The surface covered by the binder was an acidic patch of 4-(gamma-L-glutamylamino)butanoyl-[BtrI acyl-carrier protein] monooxygenase BtrO from Niallia circulans, formed by helical segments, an extended loop and part of a second loop. The binder was a nanobody, and residues are numbered sequentially along each chain. All structures and binding effects here were predicted by a model, and none was measured experimentally.

Target sequence: MDNKERNTLYQVVYAISGVTGEDGDELVETFKQGPMEVDKRDFFEIVQRVESLFDCTLDMNLEGPYLIHADEIVTKITKLNV

Starting nanobody: QVQLQESGGGLVQPGGSLRLSCAASGFTFSDYGMSWVRQAPGEGREWVSYITRDGSEAYYADSVKGRFTIARDNVKNTLYLLMDSLKSDDTAVYYCARNARRSRPVYDIGGIDVWGQGTQVTVSS

Predicted starting complex, target first:
Amino acid sequence: MDNKERNTLYQVVYAISGVTGEDGDELVETFKQGPMEVDKRDFFEIVQRVESLFDCTLDMNLEGPYLIHADEIVTKITKLNV
Amino acid sequence: QVQLQESGGGLVQPGGSLRLSCAASGFTFSDYGMSWVRQAPGEGREWVSYITRDGSEAYYADSVKGRFTIARDNVKNTLYLLMDSLKSDDTAVYYCARNARRSRPVYDIGGIDVWGQGTQVTVSS
Repeated sequence: MDNKERNTLYQVVYAISGVTGEDGDELVETFKQGPMEVDKRDFFEIVQRVESLFDCTLDMNLEGPYLIHADEIVTKITKLNV
Repeated sequence: QVQLQESGGGLVQPGGSLRLSCAASGFTFSDYGMSWVRQAPGEGREWVSYITRDGSEAYYADSVKGRFTIARDNVKNTLYLLMDSLKSDDTAVYYCARNARRSRPVYDIGGIDVWGQGTQVTVSS
């Protein structure tokens, strides 16, 4: 993982941590390995924070189940940046 | 009292099948994702499978993909694990587990906040 991807991952994890209350350092160690299922309210809030932070649109599935794939989010953001 | 009670374990020959059940009580079952976790003798706990709150998506450890099926019945408050093509390596105590709502990734057993007592599965010729 290059420095840009790593920095993006930390920012995404920080946004998730701010919504769910999970420890951000623990999340960084585990999040690259699979999704987490969250409440609809938390899902909306995480997506909104990440979109605001990176000034982007993630085109996330809003029908449920509400799953956060941090690695997919990071990949989308990295491809969108110039 | 939040409780998870497993049943359906037993002795089976290699290639055989078992269905494990887990009766949940004391909480709103459909609000929580659920997992199966197993522990072989002398080993740590190994995440086996997870099913989403509404039952629409399931995730499996590579070691059981294609052989095991997780399911839930939110009307009966019951979690299931259907195990086919059993191997000796599947011998373990199998735990029903509730993932906390503020959870970690689905495979991370650190995200589990309620454990059942376990049911023994033994695969032996």

In the nanobody's second binding loop, CDR2, Tyr50, Thr52 and Arg53 converged on target Glu37, while Glu57 and Tyr59 rested against target Pro65 and Pro35, respectively. In CDR3, Arg101 formed a salt bridge with target Asp39, Arg104 paired with target Glu22 and Glu26, and Pro105 through Tyr107 followed the target from Thr30 to Pro35. This nanobody was the first working design, and mutations were carried forward only when they improved the prediction.

## Design 1

With p.Arg102Gly/p.Tyr107Pro, predicted affinity was far lower. Arg102 had hydrogen-bonded to the target backbone at Thr20, and Tyr107 at Thr30. Neither replacement has a side chain able to make such a bond, but the model found no reliable pose, and the two effects could not be separated.

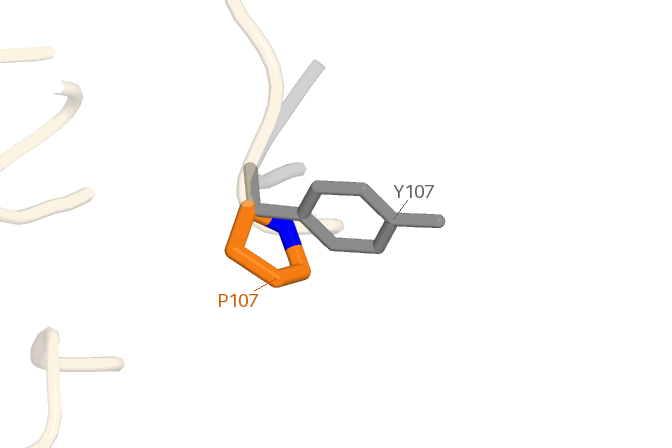
p.Tyr107Pro, with the old binder overlaid on the new pose, the old side chain gray and the new orange; target residues, otherwise blue, were too distant to draw. In every panel, a dashed line is a polar contact in that particular model; the text counts only contacts that most of the models share.

## Design 2

The mutation p.Tyr59Leu left predicted affinity about the same and was not kept. Leucine lay against target Pro35 as tyrosine had, suggesting that a nonpolar side chain could serve there without an aromatic ring.

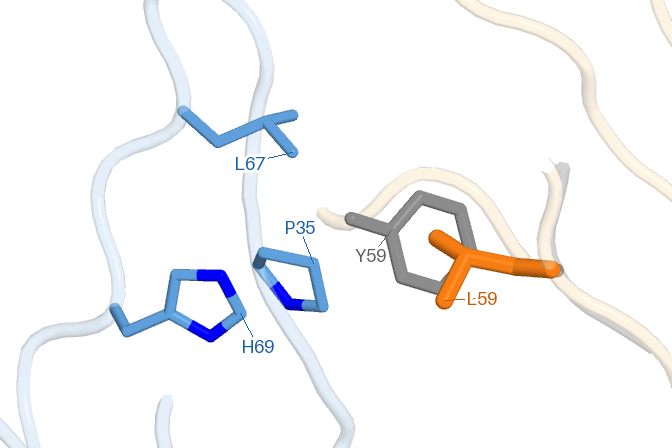
p.Tyr59Leu beside target Pro35, Leu67 and His69.

## Design 3

The model judged p.Arg53Asn/p.Val106Met far less likely to bind. Arg53 had held target Glu37 through a salt bridge and hydrogen bonds, and Val106 had shared a backbone hydrogen bond with target Pro35. No dependable complex emerged. The lost charge, the longer methionine or both could have been responsible.

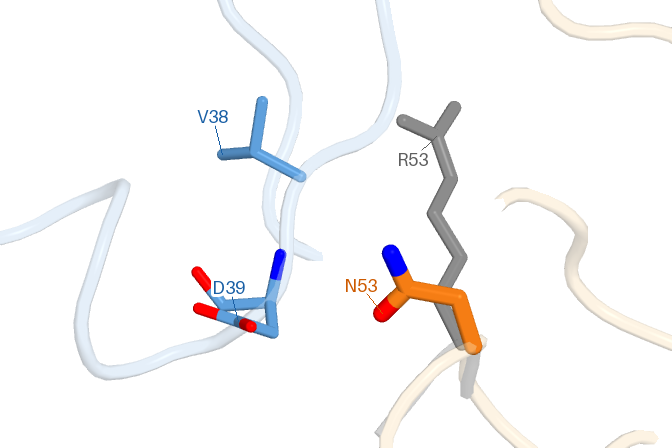
p.Arg53Asn near target Val38 and Asp39, with the old binder overlaid on the new pose.

## Design 4

Predicted affinity fell sharply with p.Glu57Met/p.Arg104Glu. Glu57 had touched target Pro65, and Arg104 had bridged target Glu22 and Glu26; the mutant could not be placed with confidence. A carboxylate facing two others would plausibly be repelled, although the charge reversal was not tested alone.

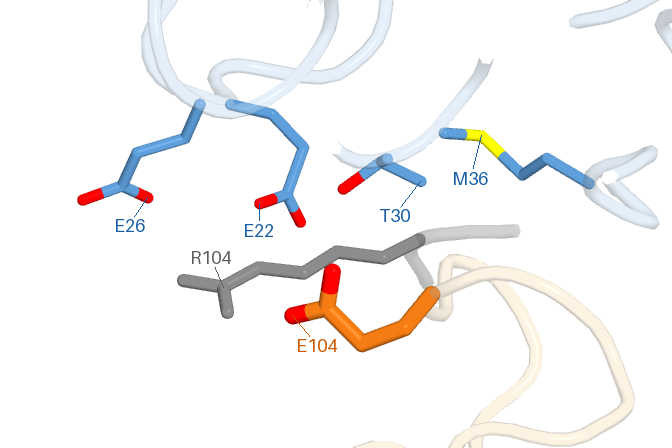
p.Arg104Glu with target Glu22, Glu26, Thr30 and Met36.

## Design 5

The pair p.Thr52Val/p.Glu57Val gave higher predicted affinity and became the working design. Both valines kept their predecessors' partners, target Glu37 and Pro65 for position 52 and Pro65 for position 57, while binder Ser103 gained contact with target Thr20. Nonpolar side chains may have suited the proline ring better, and shedding a negative charge may have helped near an acidic surface.

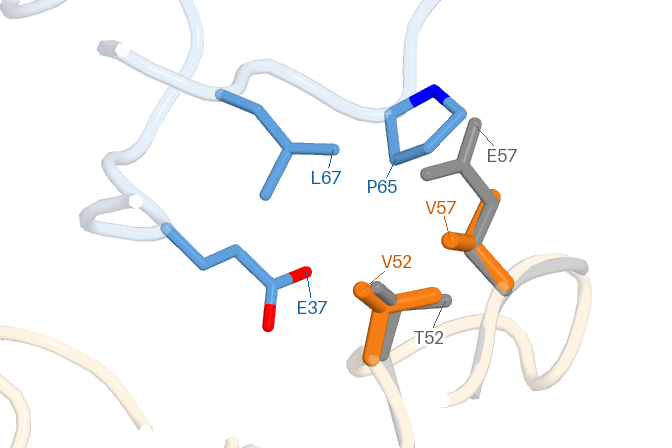
p.Thr52Val/p.Glu57Val with target Glu37, Pro65 and Leu67.

## Design 6

On its own, p.Arg53Val made the new working design far less likely to bind, by the model. Valine has neither the reach nor the charge to reproduce the salt bridge with target Glu37, and no convincing pose remained. This pointed to Arg53 as an anchor.

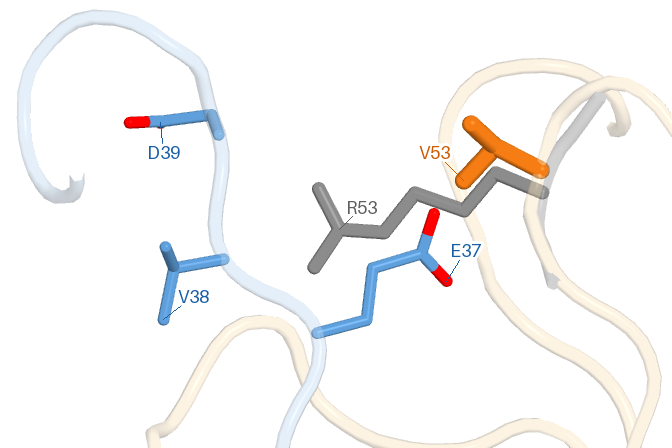
p.Arg53Val beside target Glu37, Val38 and Asp39.

## Design 7

After p.Arg102Gly/p.Ser103Gly, predicted affinity was essentially unchanged, and the working design stood. Arg102 had only grazed target Glu22, and Ser103 had leaned on target Thr20. The glycines made glancing contacts, while binder Arg53 gained a salt bridge with target Asp39 and some packing shifted. Neither original side chain appeared essential.

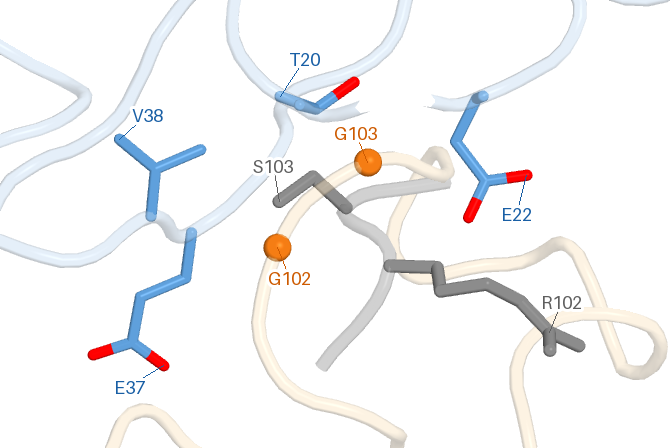
p.Arg102Gly/p.Ser103Gly near target Thr20, Glu22, Glu37 and Val38.

## Design 8

For p.Val57Glu/p.Tyr107His, predicted affinity was probably lower. The restored glutamate still touched target Pro65. Tyr107 had lain along target Gln33 and Gly34, with a backbone hydrogen bond to Gln33; histidine bonded to Gln33 but left Gly34. Binder Asp108 also approached target Glu26, a possible source of repulsion.

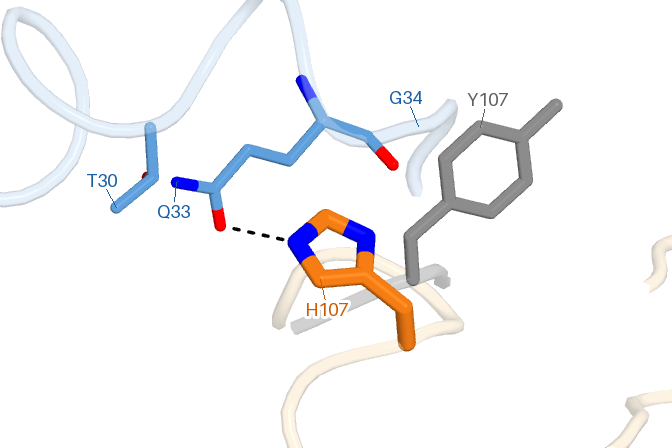
p.Tyr107His with target Thr30, Gln33 and Gly34.

## Design 9

The p.Pro105His mutant was probably less likely to bind, by the model. Proline had nestled against target Thr30, Gln33, Gly34 and Met36. Histidine kept those partners and added hydrogen bonds to Thr30 and Gly34, so the contacts did not explain the result. Proline's rigid ring may have helped to shape CDR3.

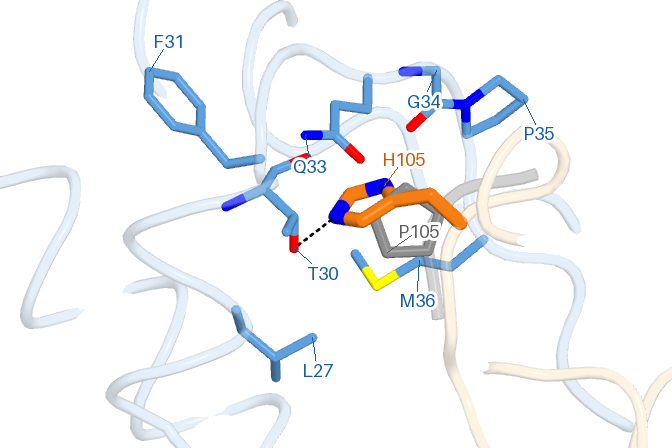
p.Pro105His among target Thr30, Phe31, Gln33, Gly34 and Met36.

## Design 10

Tested alone, p.Tyr107His probably lowered predicted affinity. The backbone hydrogen bond to target Gln33 disappeared, and the smaller ring merely brushed target Thr30, Lys32 and Gly34. Binder Arg104 also lost its salt bridge with target Glu26. Histidine by itself could therefore have accounted for design 8.

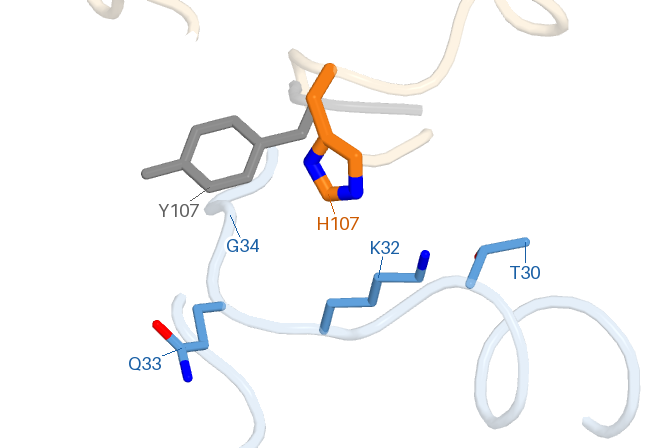
p.Tyr107His near target Thr30, Lys32, Gln33 and Gly34.

## Design 11

Combining p.Tyr59Phe/p.Pro105Asp gave much lower predicted affinity. Tyr59 had covered target Pro35, with Pro105 against the same loop, but the mutant had no trustworthy pose. Since position 59 had tolerated leucine, suspicion fell on the aspartate, which traded a rigid ring for a negative charge, though this remained an inference.

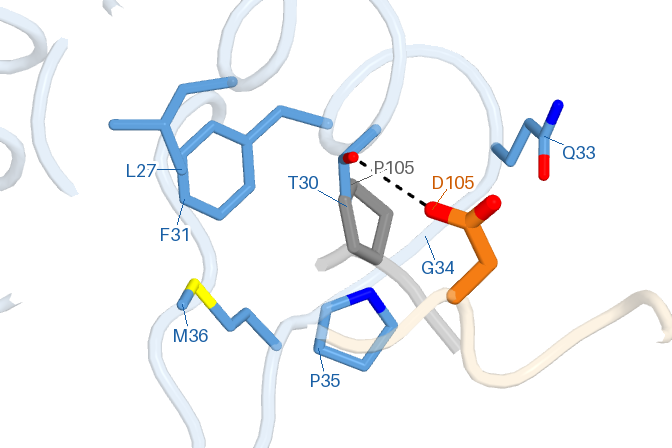
p.Pro105Asp with target Leu27, Thr30, Phe31 and Gln33 through Met36.

## Design 12

With p.Arg53Tyr, the nanobody was far less likely to bind, by the model, and its position on the target became uncertain. Tyrosine is large and can donate a hydrogen bond, yet it fared like valine. Target Glu37 seemed to call for arginine's charge and geometry.

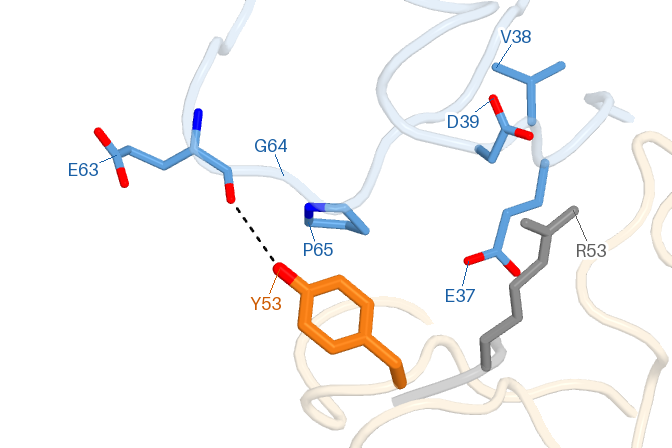
p.Arg53Tyr near target Glu37, Val38, Asp39 and Pro65.

## Design 13

Introducing p.Tyr107Pro probably reduced predicted affinity. Proline still touched target Gln33, but the backbone hydrogen bond was gone, consistent with its lack of an amide hydrogen. Binder Arg53 also lost a bond to the backbone of target Glu37, and new contacts from Arg102 to target Val19 and Thr20 apparently did not compensate.

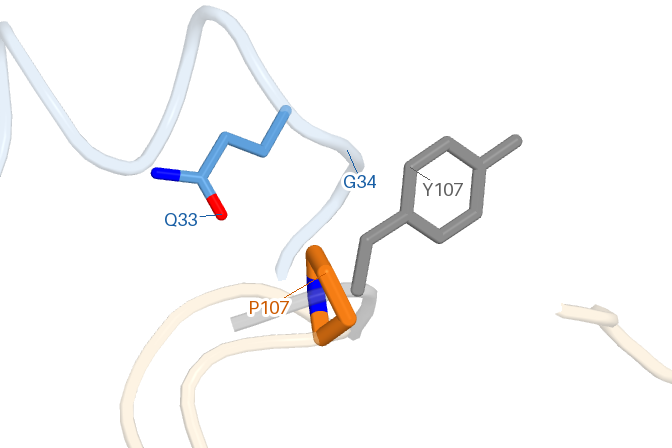
p.Tyr107Pro beside target Gln33 and Gly34.

## Design 14

Predicted affinity was lower for p.Val52Thr/p.Arg102Tyr. Threonine kept contact with target Glu37 and Pro65 and reached Leu67, while Tyr102 replaced a loosely engaged arginine and hydrogen-bonded to target Asp39. Against these and other gains, binder Arg53 lost a bond to the target's Glu37 backbone and Pro105 left target Thr30. Neither mutation could be singled out.

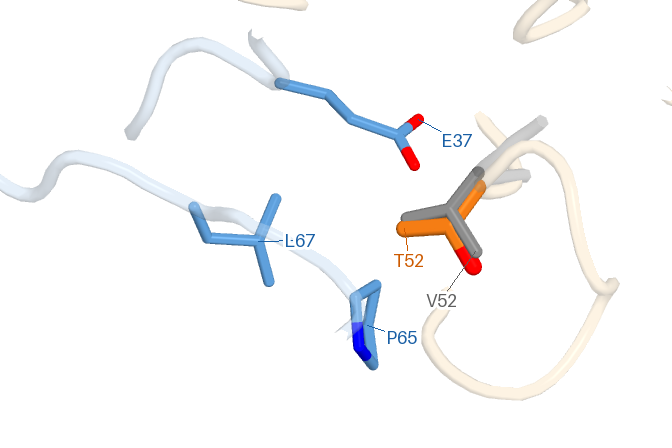
p.Val52Thr with target Glu37, Pro65 and Leu67.

## Design 15

The model found p.Arg102Gly/p.Tyr107Arg more likely to bind, and both mutations entered the working design. Arg107 preserved the backbone hydrogen bond and packing with target Gln33, and position 102 remained peripheral. Binder Pro105 gained contact with target Phe31, and Asp108 with target Thr30. Arginine's long stem may have stood in for the ring while glycine let the loop settle.

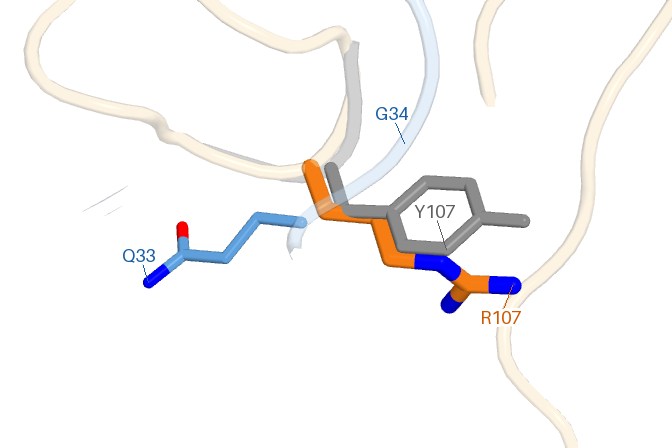
p.Tyr107Arg beside target Gln33 and Gly34.

## Design 16

With p.Val52Leu/p.Pro105Leu, predicted affinity dropped steeply. Val52 had fitted against target Glu37 and Pro65, and Pro105 against the target stretch from Thr30 to Met36. The larger leucines may have crowded these sites, but without a credible pose the cause stayed unresolved.

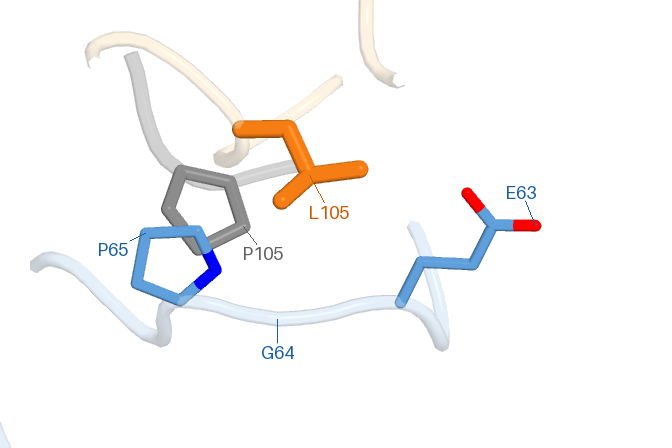
p.Pro105Leu near target Glu63, Gly64 and Pro65, with the old binder overlaid on the new pose.

## Design 17

The combination p.Ser103Gly/p.Arg107His was less likely to bind, by the model. Position 103 touched the target only lightly before and after. Histidine still hydrogen-bonded to target Gln33, though no longer backbone to backbone, and binder Pro105 lost its packing with target Phe31 and Gln33. Giving up a positive charge may also have mattered.

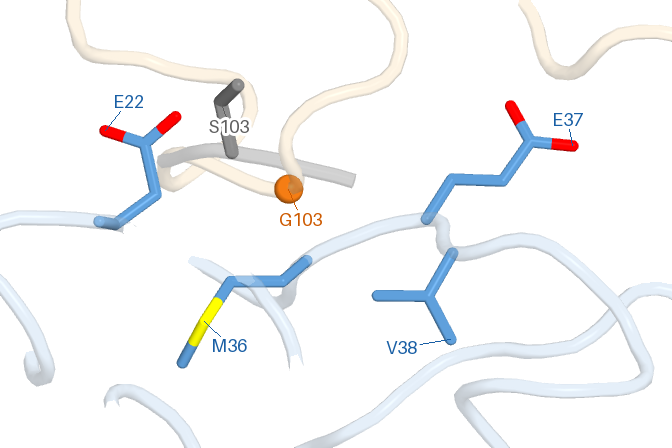
p.Ser103Gly near target Glu22, Met36, Glu37 and Val38.

## Design 18

By itself, p.Ser103Gly raised predicted affinity and joined the working design. Like serine, glycine only skimmed target Glu22, Met36 and Glu37, while binder Val52 gained contact with target Leu67. The local contacts explained little, though added backbone freedom may have helped in this setting. The result implicated His107 in the decline of design 17.

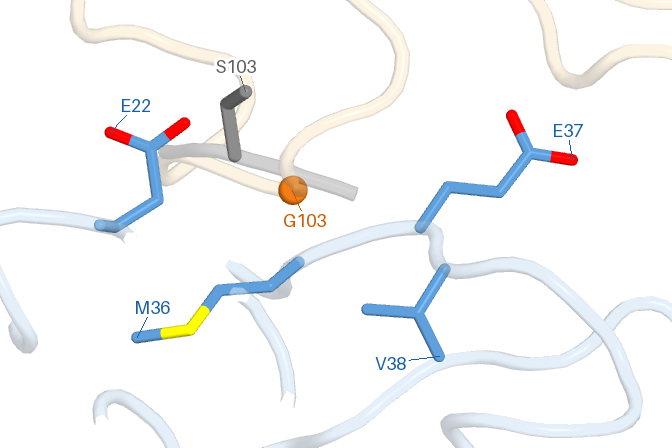
p.Ser103Gly with target Glu22, Met36, Glu37 and Val38.

## Design 19

For p.Arg101Pro/p.Pro105Gly, predicted affinity was far lower. Arg101's salt bridge with target Asp39 vanished, and the proline made no lasting contact. Gly105 retained only faint contacts where the ring had pressed against target Thr30, Phe31, Gln33 and Met36. Binder Arg53 also lost its pairing with target Asp39, so charge and shape complementarity were disturbed together.

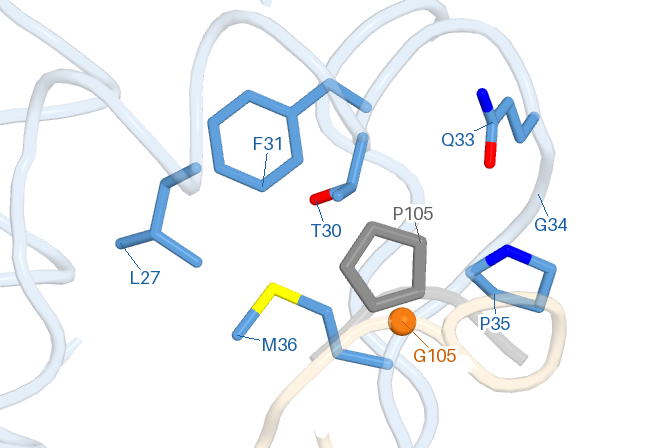
p.Pro105Gly among target Thr30, Phe31, Gln33, Pro35 and Met36.

## The resulting nanobody

The best overall was design 18, carrying p.Thr52Val/p.Glu57Val/p.Arg102Gly/p.Ser103Gly/p.Tyr107Arg. Its predicted affinity was far higher than that of the starting nanobody, and its interface was modelled with confidence.

Final sequence: QVQLQESGGGLVQPGGSLRLSCAASGFTFSDYGMSWVRQAPGEGREWVSYIVRDGSVAYYADSVKGRFTIARDNVKNTLYLLMDSLKSDDTAVYYCARNARGGRPVRDIGGIDVWGQGTQVTVSS

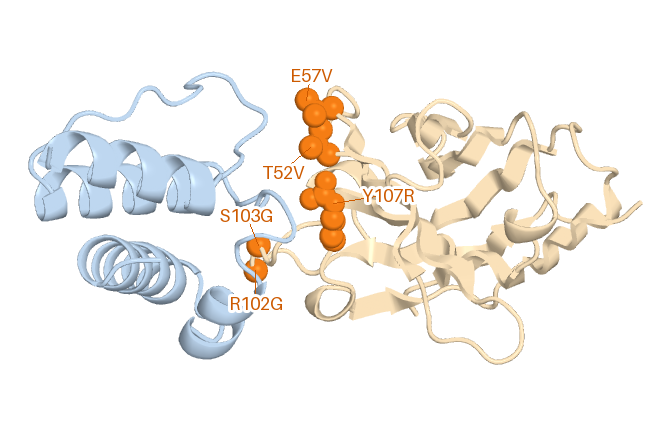
The whole final complex, with the target pale blue, the binder pale orange and side chains that differ from the start as orange spheres.

## What the predictions favored

The predictions favored arginines facing the target's carboxylates: binder Arg53 at Glu37 and Asp39, Arg101 at Asp39, and Arg104 at Glu26. The evidence was strongest for Arg53, the only one of these mutated alone. Nearby, Tyr50 hydrogen-bonded to target Glu37, and small nonpolar side chains at positions 52 and 57, introduced together, suited target Pro65. Position 59 accepted tyrosine or leucine against target Pro35.

In CDR3, the preferred arrangement combined glycines at 102 and 103 with a closely packed Pro105 and backbone hydrogen bonds from Val106 and Arg107 to target Pro35 and Gln33. Context mattered: the glycine pair brought no gain in design 7, which differed from the final nanobody only in having tyrosine instead of arginine at 107.

The changes to avoid, by the model, were replacing Arg53 or Pro105, placing histidine or probably proline at 107 and, on the weaker evidence of paired mutations, putting acidic residues at 104 or 105. Extra hydrogen bonds alone were a poor guide to higher predicted affinity.